Swapping nanobody side chains against a RelE/ParE family toxin

The target is a RelE/ParE family toxin, or possibly one domain of it, from a type II toxin-antitoxin system in Bacteroidota. The site is a mostly helical surface that mixes hydrophobic side chains with polar and acidic ones. All structures and binding outcomes here come from computation, and none has been measured.

Target sequence: MKVIWTKQAQIDYDLNIEYLLSEWSEKVAMNFINQVSLTIELLLINPYLYQQSDYQDIRKAFITKHISLFYKPETERIVLIRFWNNSSPTEDLSI

Starting nanobody (VHH): DVQLQASGGGSVQAGGSLRLSCVASQNISNYELLGWYRQVPGSQRERVALILNRSKFYAGSVEGRFTISRDNAKNSIYLQMNNLKPEDSAVYYCRAEDDDDYWGQGTQVTVSS

Predicted complex (target, then binder):
């Protein structure tokens, strides 16, 4: 079982960390990093642990209160699609 | 207890390059944060470059000019500084953090115009 990071998921991840470093602290950024790592480990054990999203074959895992991971479980891999801010209805979610 | 030894500072003309090194007394491969910070007398210490898990982050003033890296076999953290400017003059400190926060003693970088 492998984890595949799409280009957009990597960009989202880095931008969230950069925001947390800029507006909060290294400790808050490290907590986000640790929550992402924990979530991925849980997904490698059970790729269907989290609920389906509104998008077919895409599931949604909560990373923090504000940030979700959209991912697609596949036969031999988990594909990370997007990290998304839950509280921002004006942001365009493109999957 | 981890000790960090910083080196590689010196005097250089604007546009020049320096490579800073920081050697840890213990294995730092599992540390959550590795970084370089700098301080000018009378100012607060500022973040320059970080390695956080799998990603690198840079202050806007140094992005594209500085590169942080590590060599786990040598327990070392590096900062390659290219196209140096007078405003880069400072004491540079390396940092490693897991549960505890460790700092190097600093190395002076002086850039002349």
């Amino acid at each position: 079982m492998k984890v595949i990071w799409t280009k957009q998921a990597q960009i989202d991840y880095d931008l969230n960390i950069e925001y947390l470093l800029s507006e909060w602290s290294e400790k808050v950024a490290m907590n986000f990093i640790n929550q992402v790592s924990l979530t991925i480990e849980l997904l490698l054990i059970n790729p269907y642990l989290y609920q389906q999203s509104d998008y077919q074959d895409i599931r949604k895992a909560f990373i923090t209160k504000h940030i979700s991971l959209f991912y697609k479980p596949e036969t031999e891999r988990i594909v990370l699609i997007r990290f998304w801010n839950n509280s921002s209805p004006t942001e365009d979610l493109s999957i | 207890d981890v000790q960090l030894q910083a080196s590689g500072g010196g005097s250089v003309q604007a546009g020049g390059s320096l490579r800073l090194s920081c050697v840890a007394s213990q294995n730092i491969s599992n540390y959550e944060l590795l970084g370089w910070y700098r301080q000018v007398p009378g100012s607060q210490r500022e973040r320059v470059a970080l390695i956080l898990n799998r990603s690198k982050f840079y202050a806007g003033s140094v992005e594209g000019r500085f590169t942080i890296s590590r060599d786990n076999a040598k327990n070392s953290i590096y900062l390659q500084m290219n196209n140096l400017k007078p405003e880069d003059s400072a004491v540079y400190y390396c940092r490693a953090e897991d549960d505890d926060d460790y700092w190097g003693q600093g190395t002076q970088v002086t850039v002349s115009s």

Numbering runs sequentially along each chain, without an antibody scheme. At the start, the binder's CDR2 lies across target Trp5, Gln10, Tyr13, Asp14, Ile17, Glu18, Leu21 and Ile33. Framework Tyr37 and Arg47 join CDR3 Arg95 around target Glu26. Each mutant is built on the current lead and compared with it, beginning with this starting design.

Mutant 1. The swap p.Ser55Gly in CDR2 gives a large predicted loss. The binder's serine hydrogen-bonds to target Asp14, whereas the mutant has no reliable docked position. Glycine removes the hydroxyl and loosens the backbone, and either could undermine this part of the loop. The starting design stays.

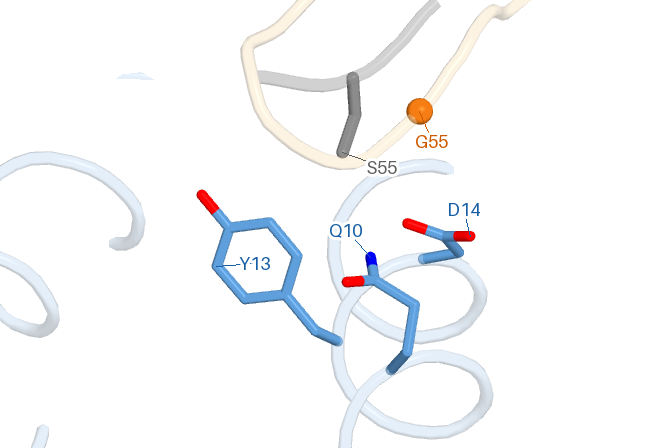
The p.Ser55Gly swap near target Gln10, Tyr13 and Asp14, with the old side chain in gray, the new one in orange and target residues in blue. Only one of the repeated predictions is pictured each time, with dashes for its possible hydrogen bonds; a bond that most other predictions lack is treated as absent in the text.

Mutant 2. Together, p.Glu32Asp in CDR1 and p.Ser55Gln in CDR2 are expected to hurt badly. Binder Glu32 only grazes target Met30 and Asn34, while Ser55 has its bond to target Asp14. The mutant cannot be placed with confidence. Glutamine may be too long for serine's spot, but the two swaps cannot be separated, and both are dropped.

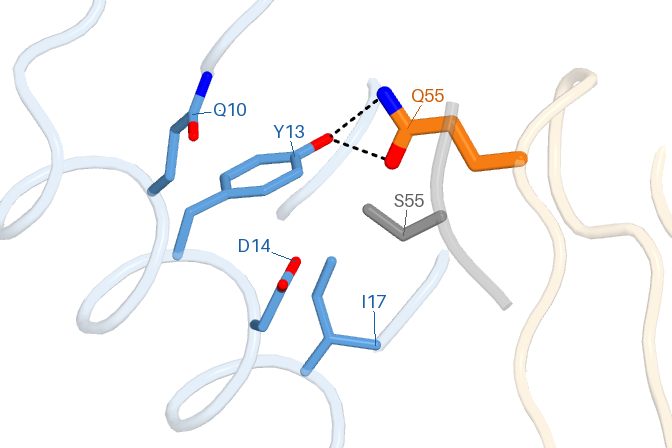
The p.Ser55Gln swap with target Gln10, Tyr13, Asp14 and Ile17.

Mutant 3. For the CDR2 pair p.Asn53Gly and p.Arg54Pro, the predicted effect is negative. Binder Asn53 rests on target Ile33, and Arg54 lies against target Trp5, Gln10 and Tyr13, hydrogen-bonding to Gln10. No dependable complex emerges after the swaps. Proline lacks arginine's reach and restricts the backbone, a plausible cause, though this mutant alone cannot assign blame. Neither swap is kept.

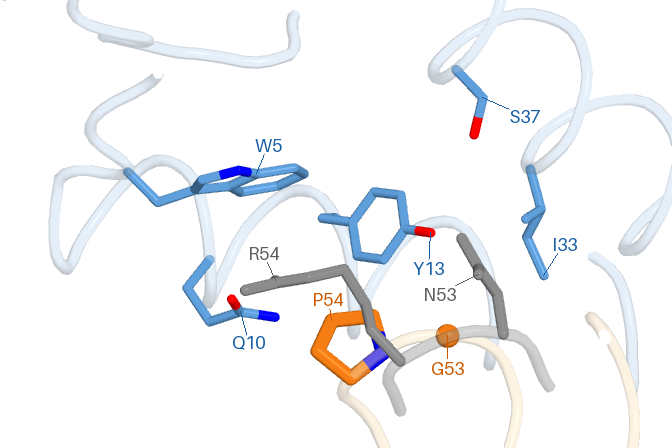
The p.Asn53Gly and p.Arg54Pro swaps beside target Trp5, Gln10, Tyr13, Ile33 and Ser37.

Mutant 4. With p.Ser55Thr, predicted binding is reduced. Threonine keeps a hydroxyl that could in principle reach target Asp14, yet the binding geometry becomes uncertain. A hydroxyl alone is evidently not enough, perhaps because the added methyl crowds the loop or turns the donor away. Serine stays.

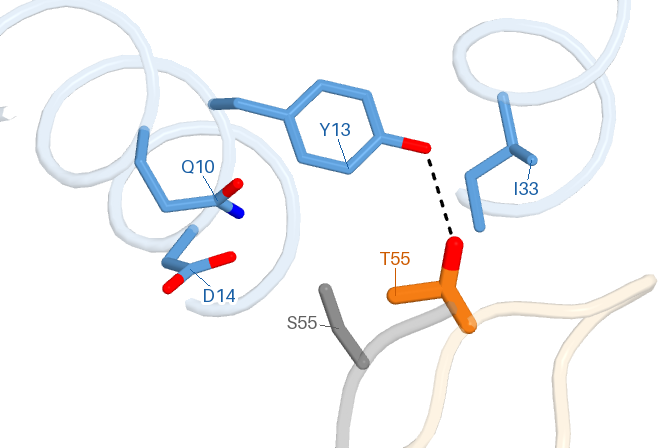
The p.Ser55Thr swap among target Gln10, Tyr13, Asp14 and Ile33.

Mutant 5. The CDR2 swap p.Leu52Phe is computed to be strongly unfavorable. The binder's leucine sits against target Leu21 and Ile33, and with phenylalanine the model finds no convincing fit. Both side chains are hydrophobic, so shape is the likely problem: a rigid ring may not settle where a branched aliphatic chain does. The current lead is unchanged.

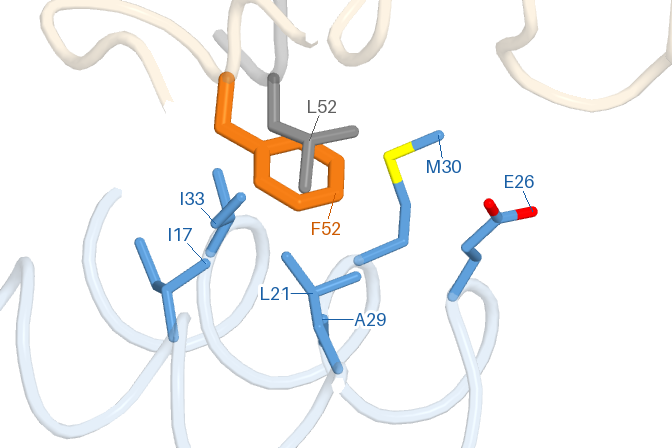
The p.Leu52Phe swap facing target Ile17, Leu21, Glu26, Ala29, Met30 and Ile33.

Mutant 6. Trying p.Ser55Asn brings a predicted loss. Asparagine can donate hydrogen bonds, but there is no trustworthy pose to show it taking over serine's bond to target Asp14. Alongside the glycine and threonine results, this suggests the position needs both a donor and serine's compact shape. The swap is set aside.

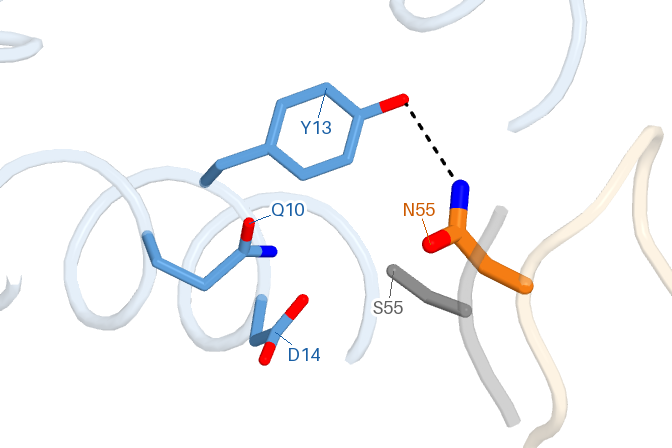
The p.Ser55Asn swap next to target Gln10, Tyr13 and Asp14.

Mutant 7. Combining p.Leu52Tyr with p.Arg95Ile in CDR3 sharply reduces predicted binding. In the current lead, Leu52 contacts target Leu21 and Ile33, and Arg95 forms a salt bridge with target Glu26. The mutant's placement is unresolved. It puts another ring at 52 and removes a positive charge facing an acid, and either could be responsible. Both are discarded.

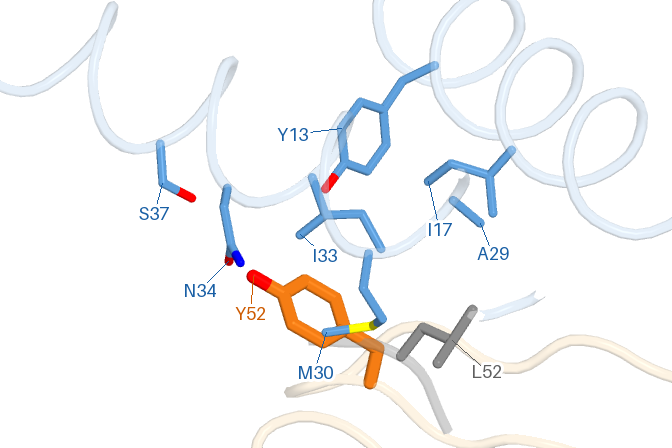
The p.Leu52Tyr swap, overlaid on the earlier design's pose, with target Tyr13, Ile17, Ala29, Met30, Ile33, Asn34 and Ser37.

Mutant 8. The CDR2 swap p.Leu50Ala produces a large predicted loss. Binder Leu50 presses against target Leu21, and the alanine version has no well-defined binding mode. A methyl group probably leaves too much of that hydrophobic side chain uncovered, although leucine may also support the nanobody's own loop. Leucine is retained.

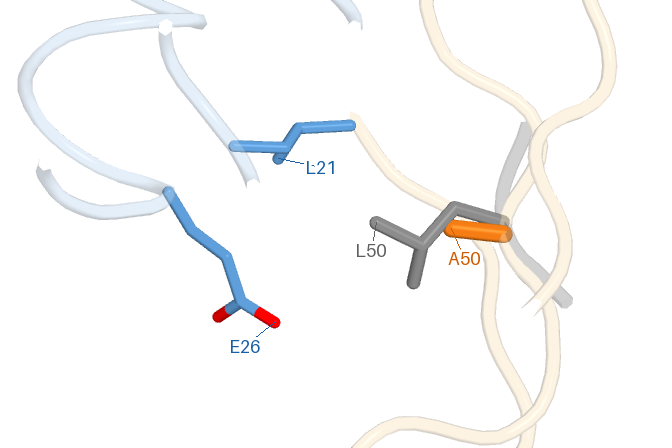
The p.Leu50Ala swap near target Leu21 and Glu26.

Mutant 9. On its own, p.Arg54Gln is expected to hurt. The binder's arginine spans target Trp5, Gln10 and Tyr13, while glutamine yields no reliable arrangement. It can still hydrogen-bond, but is shorter and neutral. Arginine's long chain and flat, charged tip suit aromatic neighbors, which may be what is missing. Arginine stays.

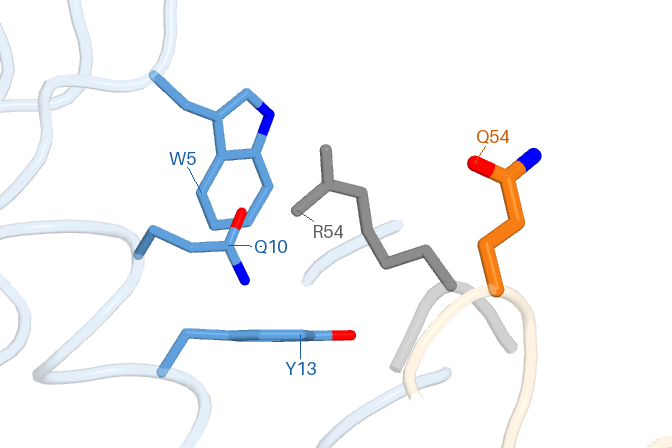
The p.Arg54Gln swap with target Trp5, Gln10 and Tyr13.

Mutant 10. The pair p.Glu32Tyr and p.Arg54His is computed to be unfavorable. The swaps replace the binder's faint contact with target Met30 and Asn34 and its much broader one with Trp5, Gln10 and Tyr13, and the docking becomes uncertain. Histidine is short and mostly neutral, which fits the glutamine result, but tyrosine's share is unknown. Neither goes forward.

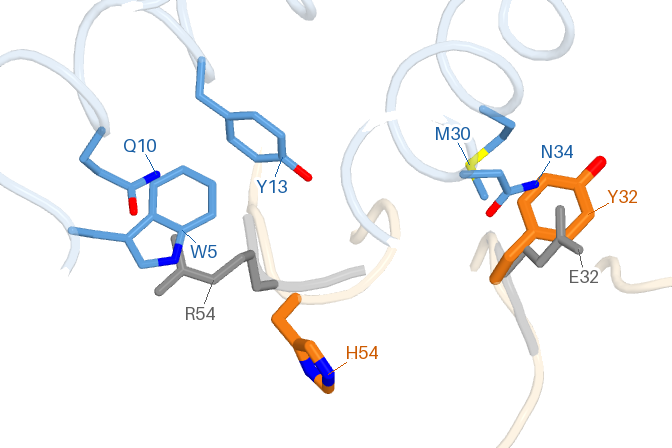
The p.Glu32Tyr and p.Arg54His swaps, overlaid on the earlier design's pose, with target Trp5, Gln10, Tyr13, Met30 and Asn34.

Mutant 11. With p.Ser29Thr in CDR1 and p.Glu97Trp in CDR3, predicted binding is improved. Binder position 29 has no lasting target contact before or after. Glu97 has none either, but Trp97 lies against target Glu26, Lys27 and Met30, and binder Glu32 gains a hydrogen bond to target Asn34. A broad indole suits methionine and the carbon stems of charged residues, and the swap also removes an acid near Glu26. The contacts point toward tryptophan, but it is not tested alone. Both swaps enter the current lead.

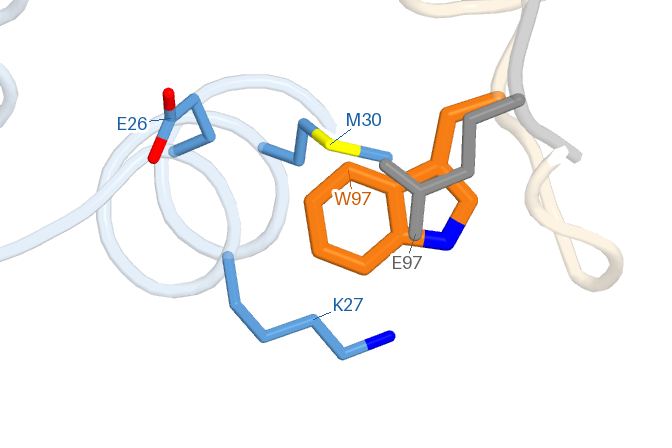
The p.Glu97Trp swap against target Glu26, Lys27 and Met30.

Mutant 12. Adding p.Leu52Phe and p.Arg95Lys has a strongly negative predicted effect. The binder's packing on target Leu21 and Ile33 and its salt bridge to Glu26 give way to a complex that cannot be modelled with confidence. Lysine keeps the charge, with a different bonding geometry. Since phenylalanine alone gives a large predicted loss in mutant 5, this says little about lysine. Both are dropped.

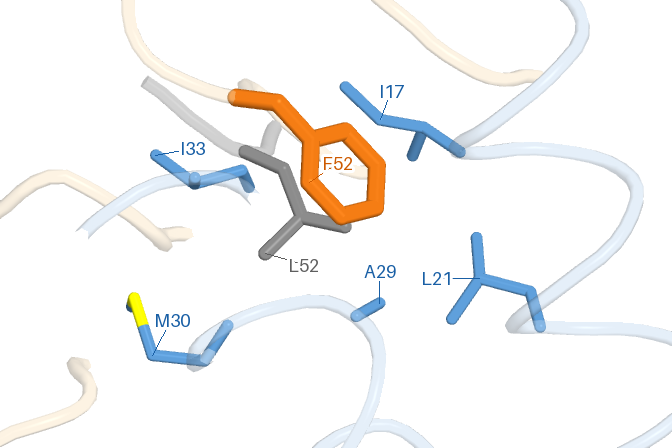
The p.Leu52Phe swap among target Ile17, Leu21, Ala29, Met30 and Ile33.

Mutant 13. The CDR2 swap p.Phe57Tyr reduces predicted binding. The binder's phenylalanine touches target Asp14, Ile17, Glu18 and Leu21, and tyrosine keeps all but Asp14. Binder Leu52 picks up target Met30, but three hydrogen bonds disappear: binder Glu32 to target Asn34, Ser55 to Asp14, and Asn53 to Tyr13, a bond the current lead has by this point. Accommodating the extra hydroxyl seems to shift the neighboring contacts at a cost in this loop. The swap is not kept.

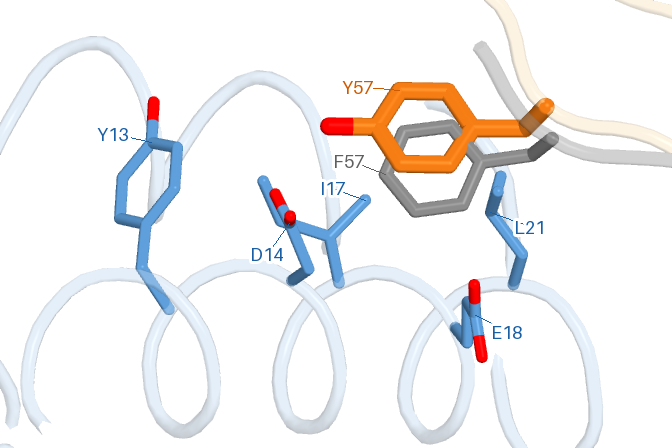
The p.Phe57Tyr swap with target Tyr13, Asp14, Ile17, Glu18 and Leu21.

Mutant 14. By itself, p.Asn53Gly gives a predicted gain. The binder's asparagine hydrogen-bonds to target Tyr13 and packs against Ile33, while glycine only brushes them, so the contacts do not explain the result. Glycine may let the CDR2 turn adopt a less strained shape. This also makes proline the likelier problem in mutant 3, although the background differs. Gly53 joins the current lead.

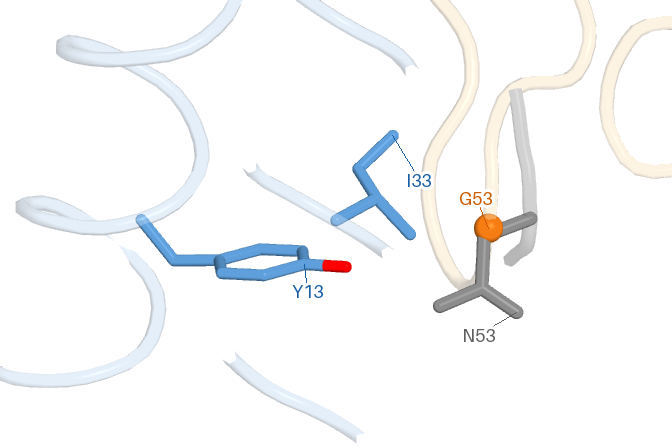
The p.Asn53Gly swap near target Tyr13 and Ile33.

Mutant 15. Making p.Ser55Gly and p.Arg95Met together is expected to hurt severely. Binder Ser55 now hydrogen-bonds to both target Gln10 and Asp14, and Arg95 still pairs with Glu26. The replacements can supply neither those side-chain bonds nor the charge, and no credible pose results. Glycine at 55 is already a large predicted loss in mutant 1, so methionine's own effect remains open. The current lead stands.

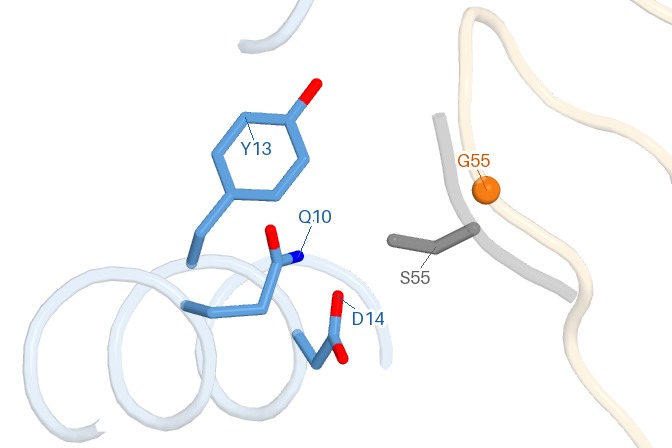
The p.Ser55Gly swap beside target Gln10, Tyr13 and Asp14.

Mutant 16. On the current lead, p.Phe57Tyr is computed to be favorable. Of phenylalanine's contacts with target Asp14, Ile17, Glu18 and Leu21, tyrosine retains only Leu21. However, binder Leu52 now reaches target Ile17, and Arg54 gains backbone hydrogen bonds with target Gln10 and Tyr13. Binder Ser55 gives up its bond to Gln10 but keeps Asp14. The only sequence difference from mutant 13 is Gly53, which suggests that glycine lets the loop reseat productively around tyrosine. Tyr57 is carried forward.

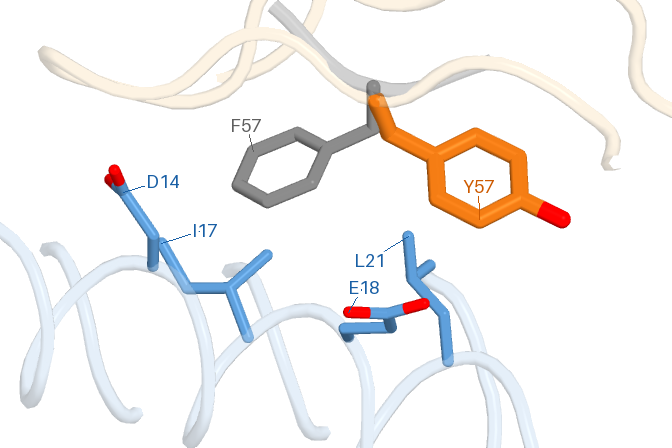
The p.Phe57Tyr swap alongside target Asp14, Ile17, Glu18 and Leu21.

Mutant 17. The swap p.Arg54Asp causes a large predicted loss. The binder's arginine packs with target Trp5, Gln10 and Tyr13 and hydrogen-bonds to the latter two, whereas the aspartate mutant has no dependable placement. Like the other replacements here, aspartate lacks arginine's length and positive tip, and its negative charge may also sit poorly near target Asp14. Arginine remains.

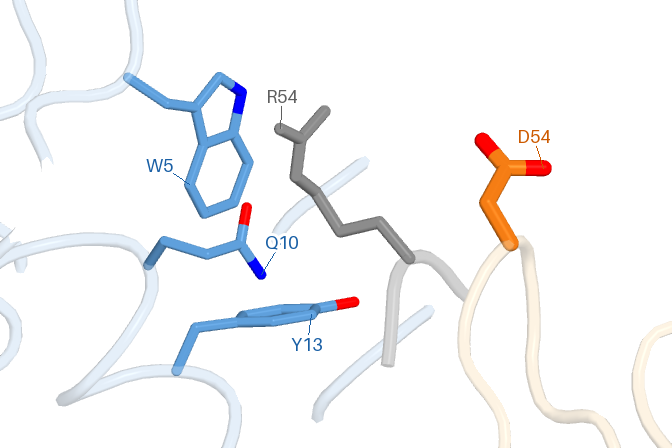
The p.Arg54Asp swap with target Trp5, Gln10 and Tyr13.

The best design overall is mutant 16, carrying p.Ser29Thr, p.Asn53Gly, p.Phe57Tyr and p.Glu97Trp. It shows a large predicted gain over the start, and its interface is modelled with confidence.

Final nanobody: DVQLQASGGGSVQAGGSLRLSCVASQNITNYELLGWYRQVPGSQRERVALILGRSKYYAGSVEGRFTISRDNAKNSIYLQMNNLKPEDSAVYYCRAWDDDDYWGQGTQVTVSS

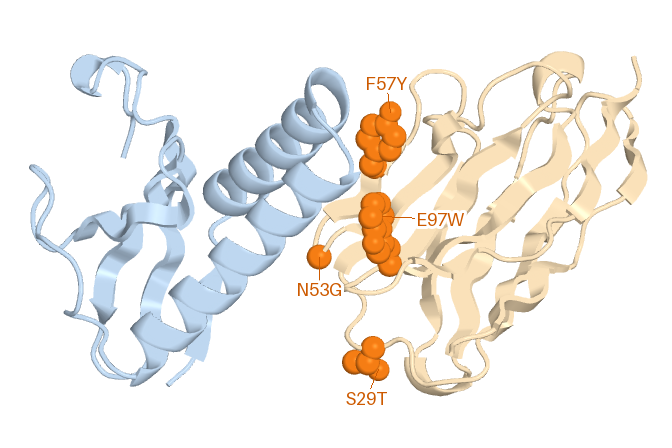
The whole final complex, with the target in pale blue, the binder in pale orange and side chains that differ from the start as orange spheres.

For this target, the predictions favor a closely fitted CDR2. Binder Leu50 covers target Leu21, and Leu52 fits against Ile17, Leu21 and Ile33. Position 54 favors a long, cationic arginine across target Trp5, Gln10 and Tyr13, and position 55 a small serine bonded to target Asp14. Glycine is preferred at 53, and tyrosine at 57 is favored only with that glycine present.

Around target Glu26, the model retains a hydrogen bond from binder Tyr37 and salt bridges from Arg47 and Arg95. The first two are never varied and Arg95 is never swapped alone, so keeping them rests on their contacts. Binder Trp97 extends the interface over target Glu26, Lys27 and Met30, though its predicted gain comes together with Thr29. Binder Glu32 and Leu33 also lie against target Met30.

The predictions argue against shrinking binder Leu50, putting a ring at 52, shortening Arg54 or removing its charge, and replacing Ser55, even with threonine.